Edits to a minibinder for a CarD family regulator

The target is a bacterial transcriptional regulator of the CarD family, or possibly one domain of it. Its binding site is the exposed edge of a beta sheet, flanked by hydrophobic side chains, with charged residues around the rim. A 63-residue minibinder lays its fifth strand along that edge.

Target sequence: MFNIGDVAVYPAHGVGVIEAVENKVIGGEERTFYVMRILENNMTVLVPKDSAERVGLRQVISREEAQEVYRILSEKEVSINHQTWNRRYREYMEKIKSGSIFEVARVYRDLHLVRQSKPLSYGERKLFDTARSLLVRELSLAEGLKEEEVEEKIRKALS

Starting binder: MKFREIKRTKDYITYLAEPYIIGGFAKFNFLEVSKDGIKRTLLIVEEPDKPQMSDETLLRIIN

Folding the sequences together gives this model.
């Protein structure tokens, strides 16, 4: 359950703020929506209150969960899937859409490793940038750190 | 993503993308462009088994 002014996380789009809770009449039935603004791009998302958990709307992770994100980023013995790049790209997309920051961290880590041996494709670069943005914004809020500080911690974890 | 115009005022134009279903939810993506070229995007998420929403209903929800 979220109140106006609460910070929340929406799958694939990241951190936003609940700006309103609005009732609408649709087909003779009253429907309540959370009105959320995504911080990254100012997109407005209307999410049915009744379905918010099933949609994947959640709170910002804890400091303890943030530490697990850094642990995932620091894993060095990682098996990169040897499937075609199309299948690997699709798997990364699914992980980003899952709403799990841990899966997002795994995507970012994996693409960082791939980038060490060859340039990322345009699609992979977009996923890489998306994953970084999702991590930085949420970790900044979870830890109470500036985004620049979080970027440095991520860089250290990946090194 | 293919947008069509669904509303026009003196101040802005509202476009709607072809709706789709992902993860069991219907998604309605809007692009609104002001006279000055300022853009905002909106997304309505809804259950796919709810009554089919007309352009008019969707516009009412986002306003």
């Amino acid at each position: 359950m979220f109140n106006i002014g609460d910070v929340a996380v929406y799958p694939a789009h990241g951190v936003g703020v609940i700006e309103a809770v609005e009732n609408k009449v649709i087909g003779g039935e009253e429907r309540t929506f959370y009105v959320m603004r995504i911080l990254e791009n100012n997109m407005t998302v209307l999410v049915p209150k009744d379905s918010a958990e099933r949609v994947g709307l959640r709170q910002v992770i804890s400091r303890e969960e943030a530490q697990e994100v850094y642990r995932i980023l620091s894993e060095k013995e990682v098996s990169i899937n040897h499937q075609t790049w199309n299948r690997r790209y699709r798997e990364y997309m699914e992980k980003i859409k899952s709403g799990s920051i841990f899966e997002v961290a795994r995507v970012y880590r994996d693409l960082h490793l791939v980038r060490q041996s060859k340039p990322l494709s345009y699609g992979e670069r977009k996923l890489f940038d998306t994953a970084r943005s999702l991590l930085v914004r949420e970790l900044s809020l979870a830890e109470g750190l500036k985004e620049e500080e979080v970027e440095e911690k991520i860089r250290k974890a990946l090194s | 993503m293919k947008f069509r115009e669904i509303k026009r005022t003196k101040d802005y134009i509202t476009y709607l993308a072809e709706p789709y279903i992902i993860g069991g939810f219907a998604k309605f993506n809007f692009l609104e462009v002001s006279k000055d070229g300022i853009k905002r995007t909106l997304l309505i998420v809804e259950e796919p088994d709810k009554p089919q929403m007309s352009d008019e209903t969707l516009l009412r929800i986002i306003n």

All structures and outcomes here come from computer predictions, and none has been measured. Each round edits the reference, meaning the best design so far, which at first is the starting binder. Edits always name binder residues.

Q: Binder Leu43, on the fifth strand, rests against target Tyr10, Met43 and Val45 and pairs its backbone with target Thr44 and Leu46. Is p.Leu43Tyr bad news for binding?

A: Yes, predicted binding suffers badly. The tyrosine keeps the backbone bonds but trades target Tyr10 for His13, and neighbouring binder residues lose contact with target Leu46 and Pro48. A rigid ring probably fits this spot less well than leucine.

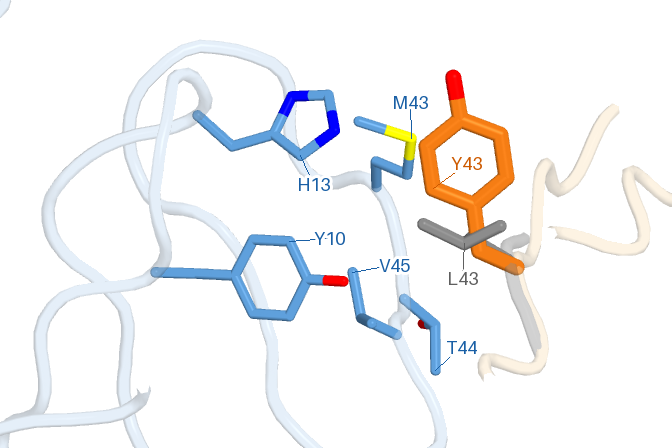
The p.Leu43Tyr edit, with the old side chain in gray, the new in orange, and target Tyr10, His13, Met43, Thr44 and Val45 in blue. Throughout, dashed lines are the polar contacts of just the one model drawn; the text follows the consensus of the predictions, so the two can differ.

Q: Binder Thr41 pairs its backbone with target Thr44, and binder Glu46, in the following loop, forms a salt bridge with target Arg31. Do p.Thr41Asn and p.Glu46Trp together favour binding or disfavour it?

A: Neither, the prediction suggests, so the reference stands. Asn41 keeps the pairing and touches target Met43, while Trp46 exchanges the salt bridge for packing against target Ile26, Arg31 and Phe33. Gains and losses may cancel, but the edits cannot be judged separately.

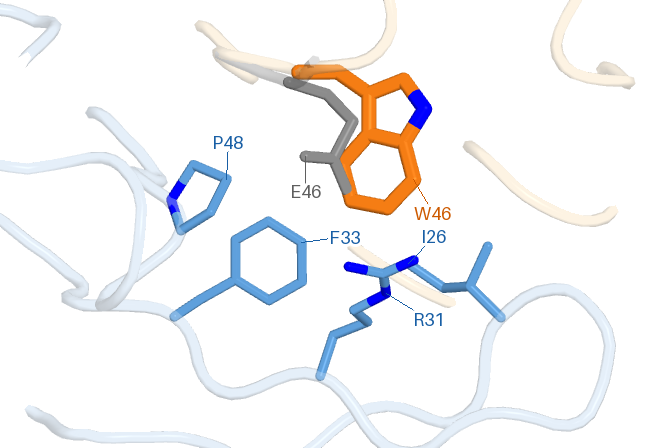
The p.Glu46Trp edit with target Ile26, Arg31, Phe33 and Pro48.

Q: Binder Lys7, on the first strand, has no lasting target contact, and binder Lys27, on the fourth, grazes target Tyr10. Is the variant with p.Lys7Gln and p.Lys27Pro predicted to bind more strongly?

A: No, it is predicted to bind more weakly. Neither new residue engages the target, the binder shifts, and its salt bridges to target Arg31 and Arg54 disappear. Proline lacks a backbone amide hydrogen and may disturb the strand, though this round does not isolate it.

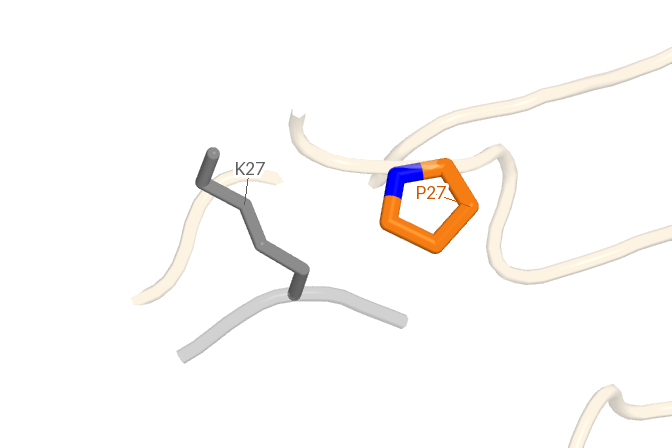
The p.Lys27Pro edit, with the old binder overlaid on the new pose and no target residue near enough to draw.

Q: Binder Val45, on the fifth strand, touches target Tyr10 and Pro48 and pairs with the backbone of target Leu46. Is p.Val45Ile bad news for binding?

A: Yes, computed binding suffers. Isoleucine keeps those contacts and also reaches the target's own Val45, so the contacts do not explain the loss. The extra carbon may crowd the paired strands.

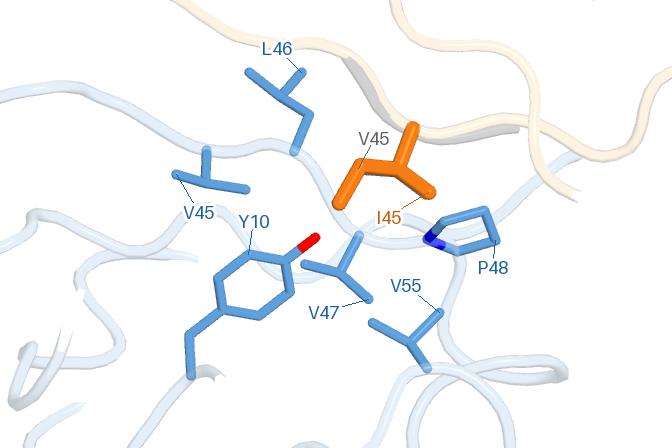
The p.Val45Ile edit with target Tyr10, Val45, Leu46, Val47, Pro48 and Val55.

Q: Binder Arg60, in the second helix, hydrogen-bonds to the backbone of target Val25. Does p.Arg60Val favour binding or disfavour it?

A: Neither, it seems from the prediction. Valine loses the bond and only brushes target Lys24. Elsewhere, binder Ile22 meets target Lys97 and binder Lys27 bonds to target Tyr10. The arginine's bond may be worth little, or these gains may offset it.

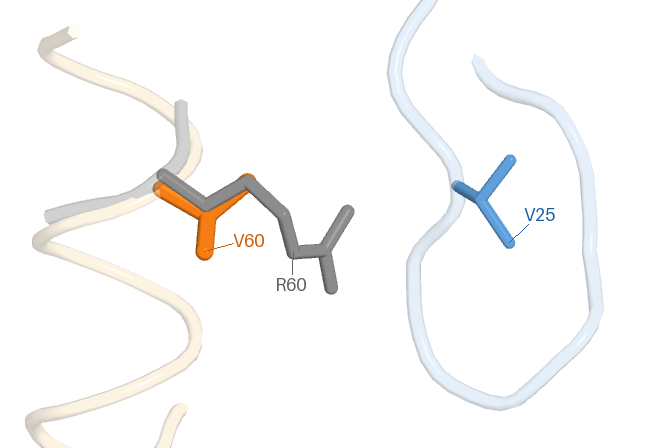
The p.Arg60Val edit with target Val25.

Q: Binder Glu47, in a loop, hydrogen-bonds to target Ser51 and forms a salt bridge with target Arg54. Is the p.Glu47Tyr variant predicted to bind more strongly?

A: No, it is expected to bind far more weakly. Tyrosine leans on target Arg54 but makes neither polar interaction. In this pose, a carboxylate probably anchors the loop in a way that a neutral ring cannot.

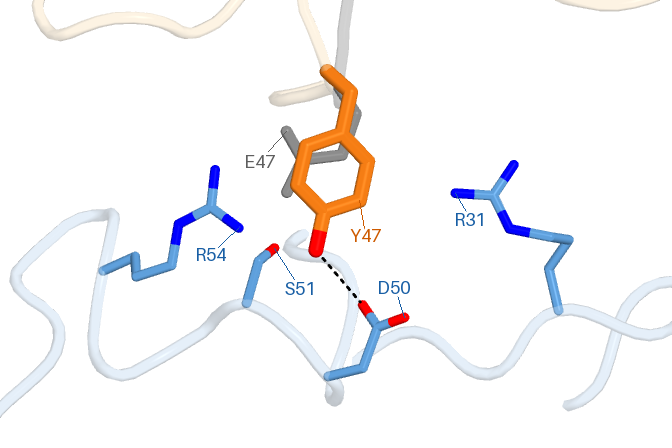
The p.Glu47Tyr edit with target Arg31, Asp50, Ser51 and Arg54.

Q: Binder Phe25, on the fourth strand, nestles against target Ser51, Arg54 and Val55, while binder Met53, in a loop, touches target Ile26. Are p.Phe25Gln and p.Met53Phe together bad news for binding?

A: Yes, predicted binding suffers greatly. The binder can no longer be placed reliably, so its new contacts are unknown. Replacing a well-seated aromatic ring with a polar amide is a plausible cause, but the bulkier residue at 53 could share the blame.

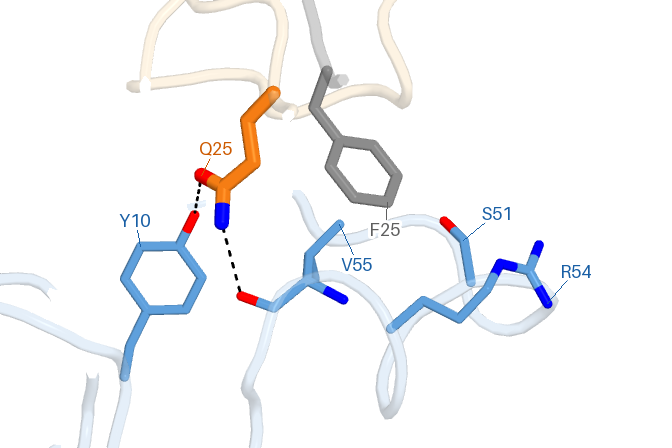
The p.Phe25Gln edit with target Tyr10, Ser51, Arg54 and Val55.

Q: Binder Leu43 still sits among target Tyr10, Met43 and Val45. Does p.Leu43His favour binding or disfavour it?

A: It strongly disfavours predicted binding. Histidine keeps the same neighbours and backbone pairing, and even adds a hydrogen bond to target Tyr10. That bond probably fails to repay the cost of burying a polar ring in a greasy patch.

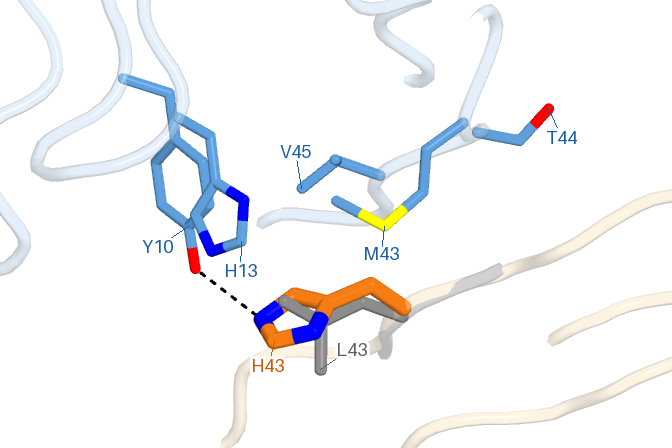
The p.Leu43His edit with target Tyr10, His13, Met43, Thr44 and Val45.

Q: The edit p.Leu43Trp replaces the same leucine, in the same hydrophobic patch. Is this variant predicted to bind more strongly?

A: No, its modelled binding is weaker. Tryptophan keeps leucine's partners and adds target His13, but binder Val45 loses target Tyr10 and Pro48. The largest ring costs less than tyrosine or histidine, so size alone is not the explanation. Its hydrophobic surface may partly make up for an awkward shape.

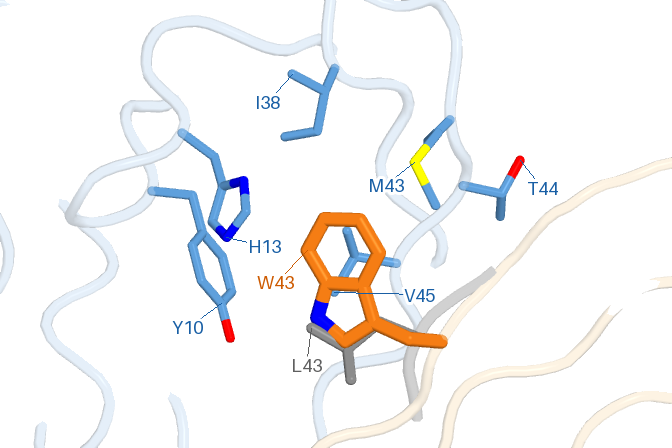
The p.Leu43Trp edit with target Tyr10, His13, Ile38, Met43, Thr44 and Val45.

Q: Binder Asn29, on the fourth strand, just skims target Met43. Is p.Asn29Phe bad news for binding?

A: No, the prediction is neutral news, and the starting binder remains the reference. Phenylalanine settles against target Met43 and binder Lys27 bonds to target Tyr10, while binder Ile44 loses target Leu46. Extra hydrophobic contact here seems to bring no net benefit.

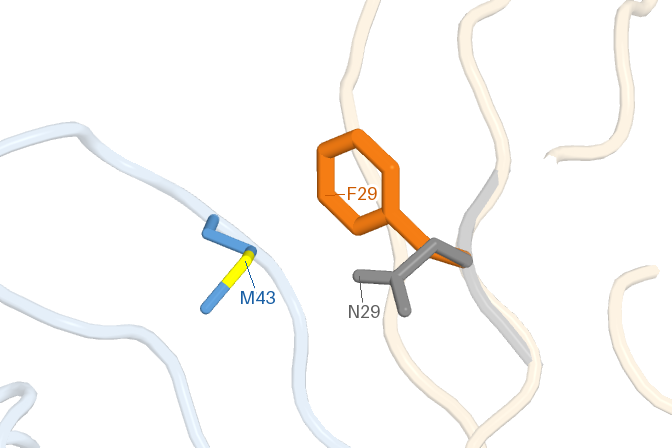
The p.Asn29Phe edit with target Met43.

Q: Binder Glu46 makes its salt bridge with target Arg31. Does p.Glu46Met favour binding or disfavour it?

A: It favours predicted binding, and this variant becomes the reference. Methionine gives up the bridge to lie against target Ile26 and Phe33, and binder Lys27 gains a hydrogen bond to target Tyr10. A flexible nonpolar chain may suit this patch. Tryptophan reaches it too without a gain, but is bulkier and comes with a second edit.

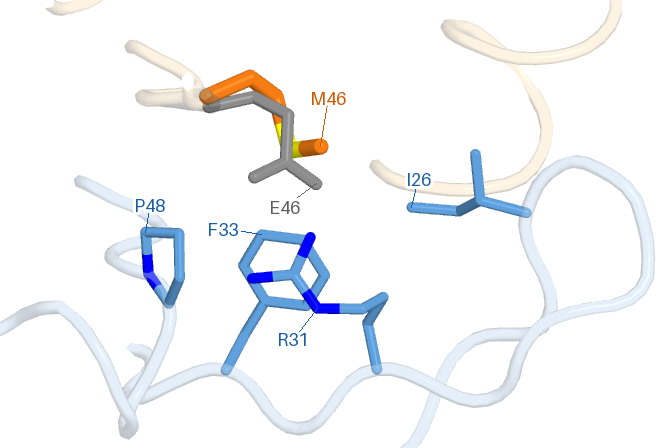
The p.Glu46Met edit with target Ile26, Arg31, Phe33 and Pro48.

Q: In this reference, binder Ile22, on the third strand, touches Lys97 in a target helix. Is the p.Ile22Glu variant predicted to bind more strongly?

A: Yes, it is predicted to bind more strongly, and the edit joins p.Glu46Met in the reference. Glutamate keeps the contact and adds a salt bridge with target Lys97. The matched charges probably outweigh the contacts that binder Lys27 and Leu43 lose with target Tyr10.

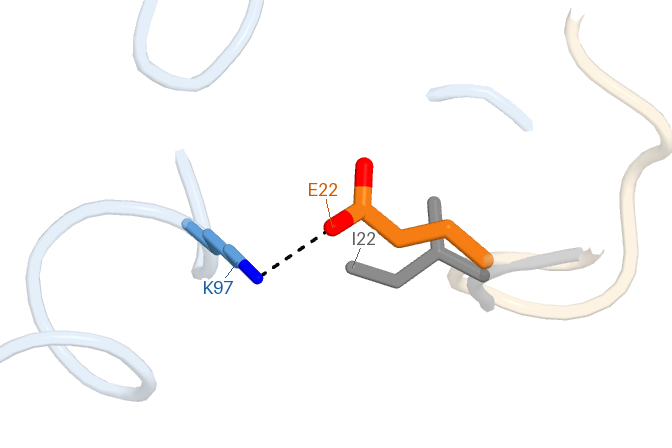
The p.Ile22Glu edit with target Lys97.

Q: Binder Met46 lies against target Ile26 and Phe33, while binder Pro51, in the first helix, has no consistent target contact. Are p.Met46Glu and p.Pro51Ile together bad news for binding?

A: No, good news: predicted binding rises, and both edits enter the reference. The restored Glu46 bridges to target Arg31, touches target Pro48 and hydrogen-bonds to target Ser51, although it sits near the like charge of target Asp50. Ile51 stays clear of the interface.

The pose also shifts, with the fifth strand sliding along by a residue. Binder Arg40, Leu42 and Ile44 now make the backbone bonds formerly made by Thr41, Leu43 and Val45. Removing the proline may let the backbone settle differently, but neither edit can take the credit alone.

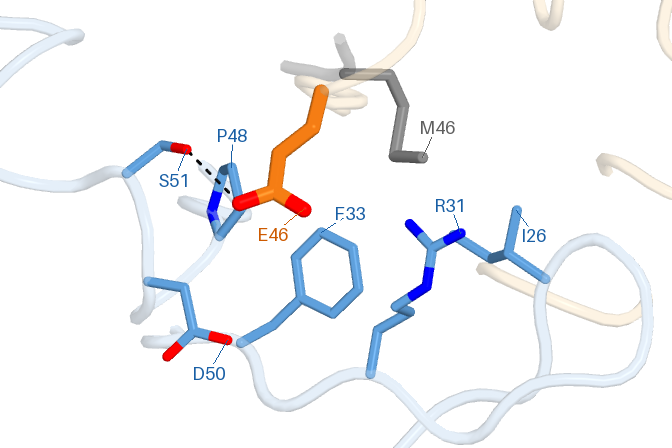
The p.Met46Glu edit with target Ile26, Arg31, Phe33, Pro48, Asp50 and Ser51.

Q: Binder Gly23, in a loop, makes only glancing contact with target Arg54. Does p.Gly23Asp favour binding or disfavour it?

A: Neither, as far as the prediction shows. Aspartate also just grazes target Arg54 and forms no salt bridge. The opposite charges are probably too poorly placed to help.

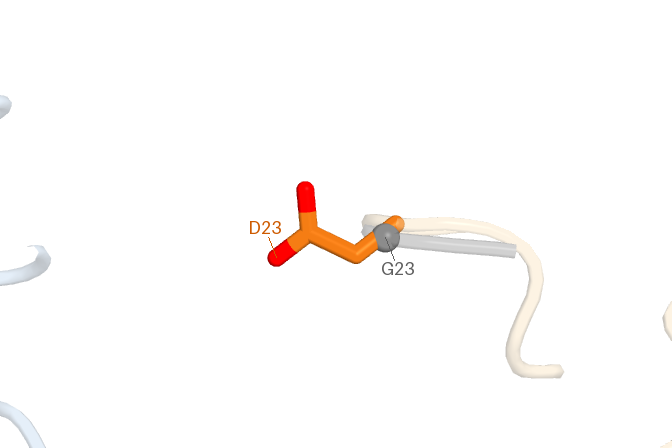
The p.Gly23Asp edit, with no target residue near enough to draw.

Q: Binder Arg60 still bonds to the backbone of target Val25 in the shifted pose. Is the p.Arg60Met variant predicted to bind more strongly?

A: No, its computed binding appears comparable. Methionine finds no lasting partner, and binder Val45 loses target Ile26. As in the valine round, the arginine's hydrogen bond looks dispensable.

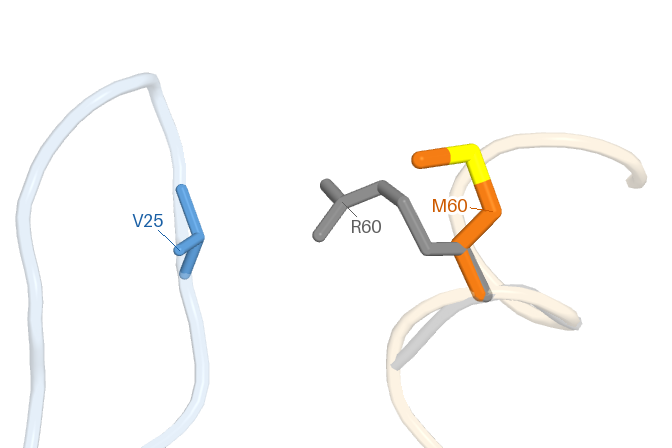
The p.Arg60Met edit with target Val25.

Q: Binder Glu47 now forms a salt bridge with target Arg31, and binder Arg60 bonds to target Val25. Are p.Glu47Asp and p.Arg60Tyr together bad news for binding?

A: No, it is neutral news for predicted binding. Neither new side chain holds a target contact, aspartate perhaps because it is too short. Position 47 seems less sensitive than in the tyrosine round, but the pose differs and this edit keeps the negative charge.

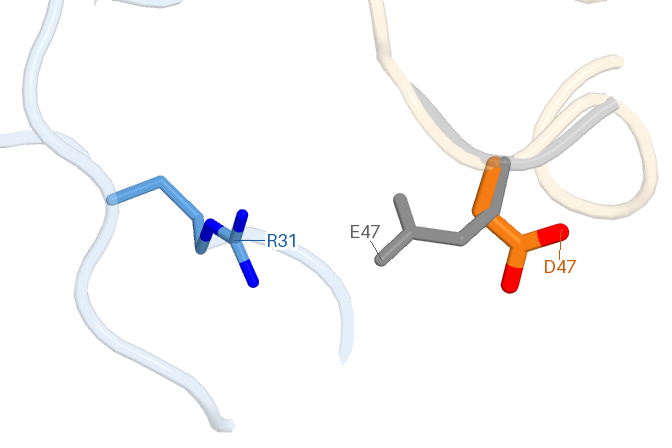
The p.Glu47Asp edit with target Arg31.

Q: Binder Glu46 engages target Arg31, Pro48 and Ser51 near target Asp50, while binder Arg60 bonds to target Val25. Do p.Glu46Lys and p.Arg60Met together favour binding or disfavour it?

A: Neither, the prediction suggests. Lys46 trades the old contacts for a salt bridge with target Asp50, and Met60 again has no partner. Binder Asp49 replaces binder Glu47 in pairing with target Arg31. Since p.Arg60Met alone is neutral, the charge reversal seems tolerated, probably because the target offers both charges here.

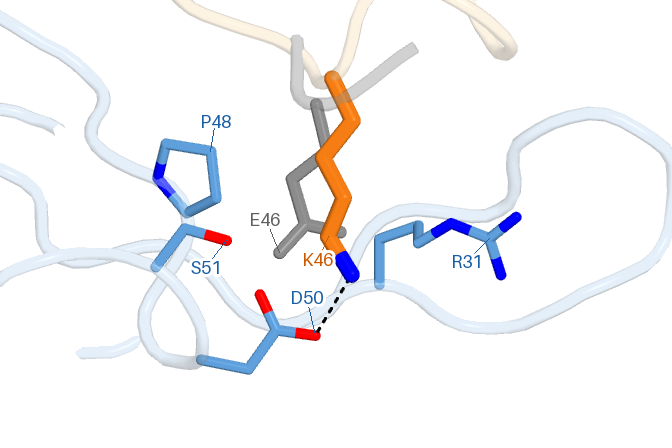
The p.Glu46Lys edit with target Arg31, Pro48, Asp50 and Ser51.

Q: Binder Arg40, on the fifth strand, lies against target Met43 and pairs its backbone with target Thr44. Is the p.Arg40Lys variant predicted to bind more strongly?

A: No, it appears comparable in the prediction. Lysine keeps both interactions, which suggests that arginine's guanidinium tip adds little.

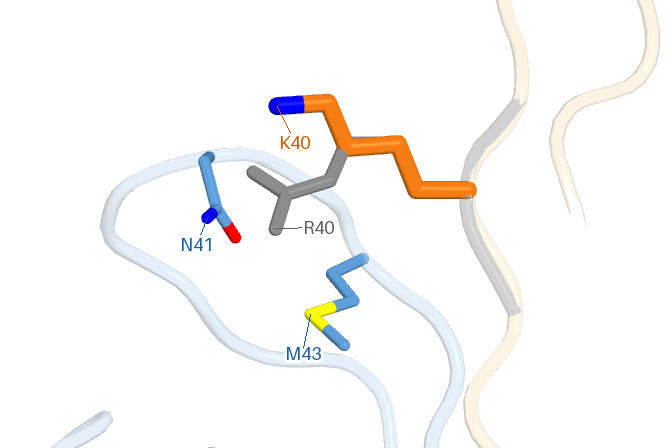
The p.Arg40Lys edit with target Asn41 and Met43.

Q: The edit p.Arg40Ile removes the charge from that same binder residue beside target Met43 and Thr44. Is it bad news for binding?

A: No, predicted binding is about the same, and the reference stands. Isoleucine preserves both the packing and the backbone bond. This position probably needs only a strand backbone and some hydrocarbon to lay against target Met43.

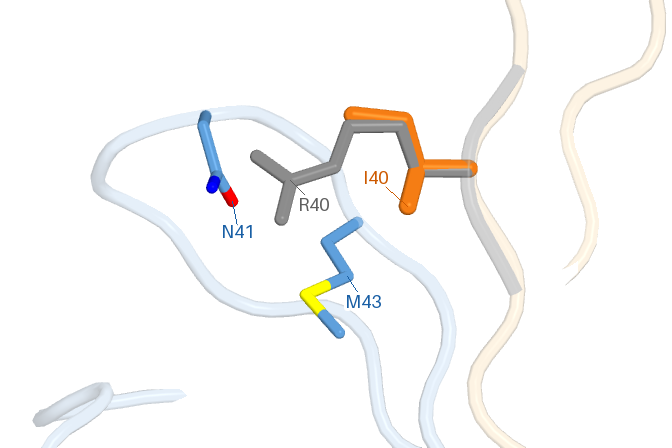
The p.Arg40Ile edit with target Asn41 and Met43.

The best design overall is the reference left by the p.Met46Glu and p.Pro51Ile round. Its interface is confidently modelled, and it is predicted to bind far better than the start. Because position 46 returns to glutamate, it differs from the start only by p.Ile22Glu and p.Pro51Ile.

Final binder: MKFREIKRTKDYITYLAEPYIEGGFAKFNFLEVSKDGIKRTLLIVEEPDKIQMSDETLLRIIN

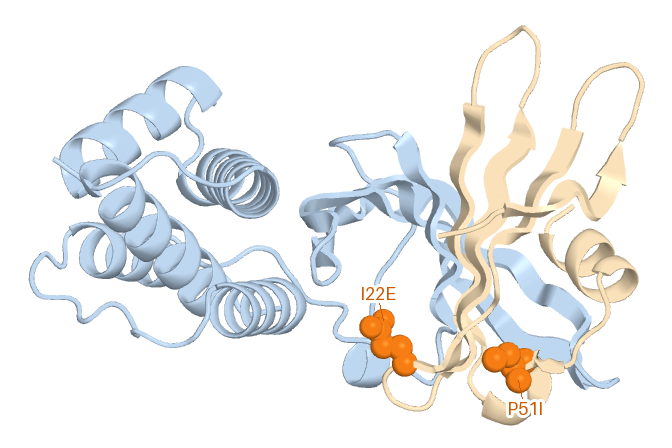
The final complex, with the target in pale blue, the binder in pale orange and side chains that differ from the start as orange spheres.

The predictions favour a binder strand that pairs with the backbone of target Thr44 and Leu46 and carries aliphatic side chains. In the final pose, binder Leu42 fills the patch formed by target Tyr10, Met43 and Val45, and binder Ile44 meets target Tyr10, Pro48 and Val55. Binder Leu43 covers target Phe33 and Leu46, while binder Val45 and Ile61 cover target Ile26.

Around that core, the predictions favour an acid at binder position 22, facing target Lys97. On the evidence of paired edits, they also favour keeping the binder's aromatic Phe25 against target Arg54 and Val55, and combining binder Ile51 with Glu46. Binder positions 23, 40 and 60 accept the substitutions tried, as do position 29 in the starting pose and lysine at 46 in the final one.

The changes to avoid all come from the starting pose: a ring, especially a polar one, in the leucine's place beside target Tyr10 and Met43; extra bulk on the strand beside target Pro48; tyrosine in place of the acid at binder position 47; and probably proline within the binder's fourth strand.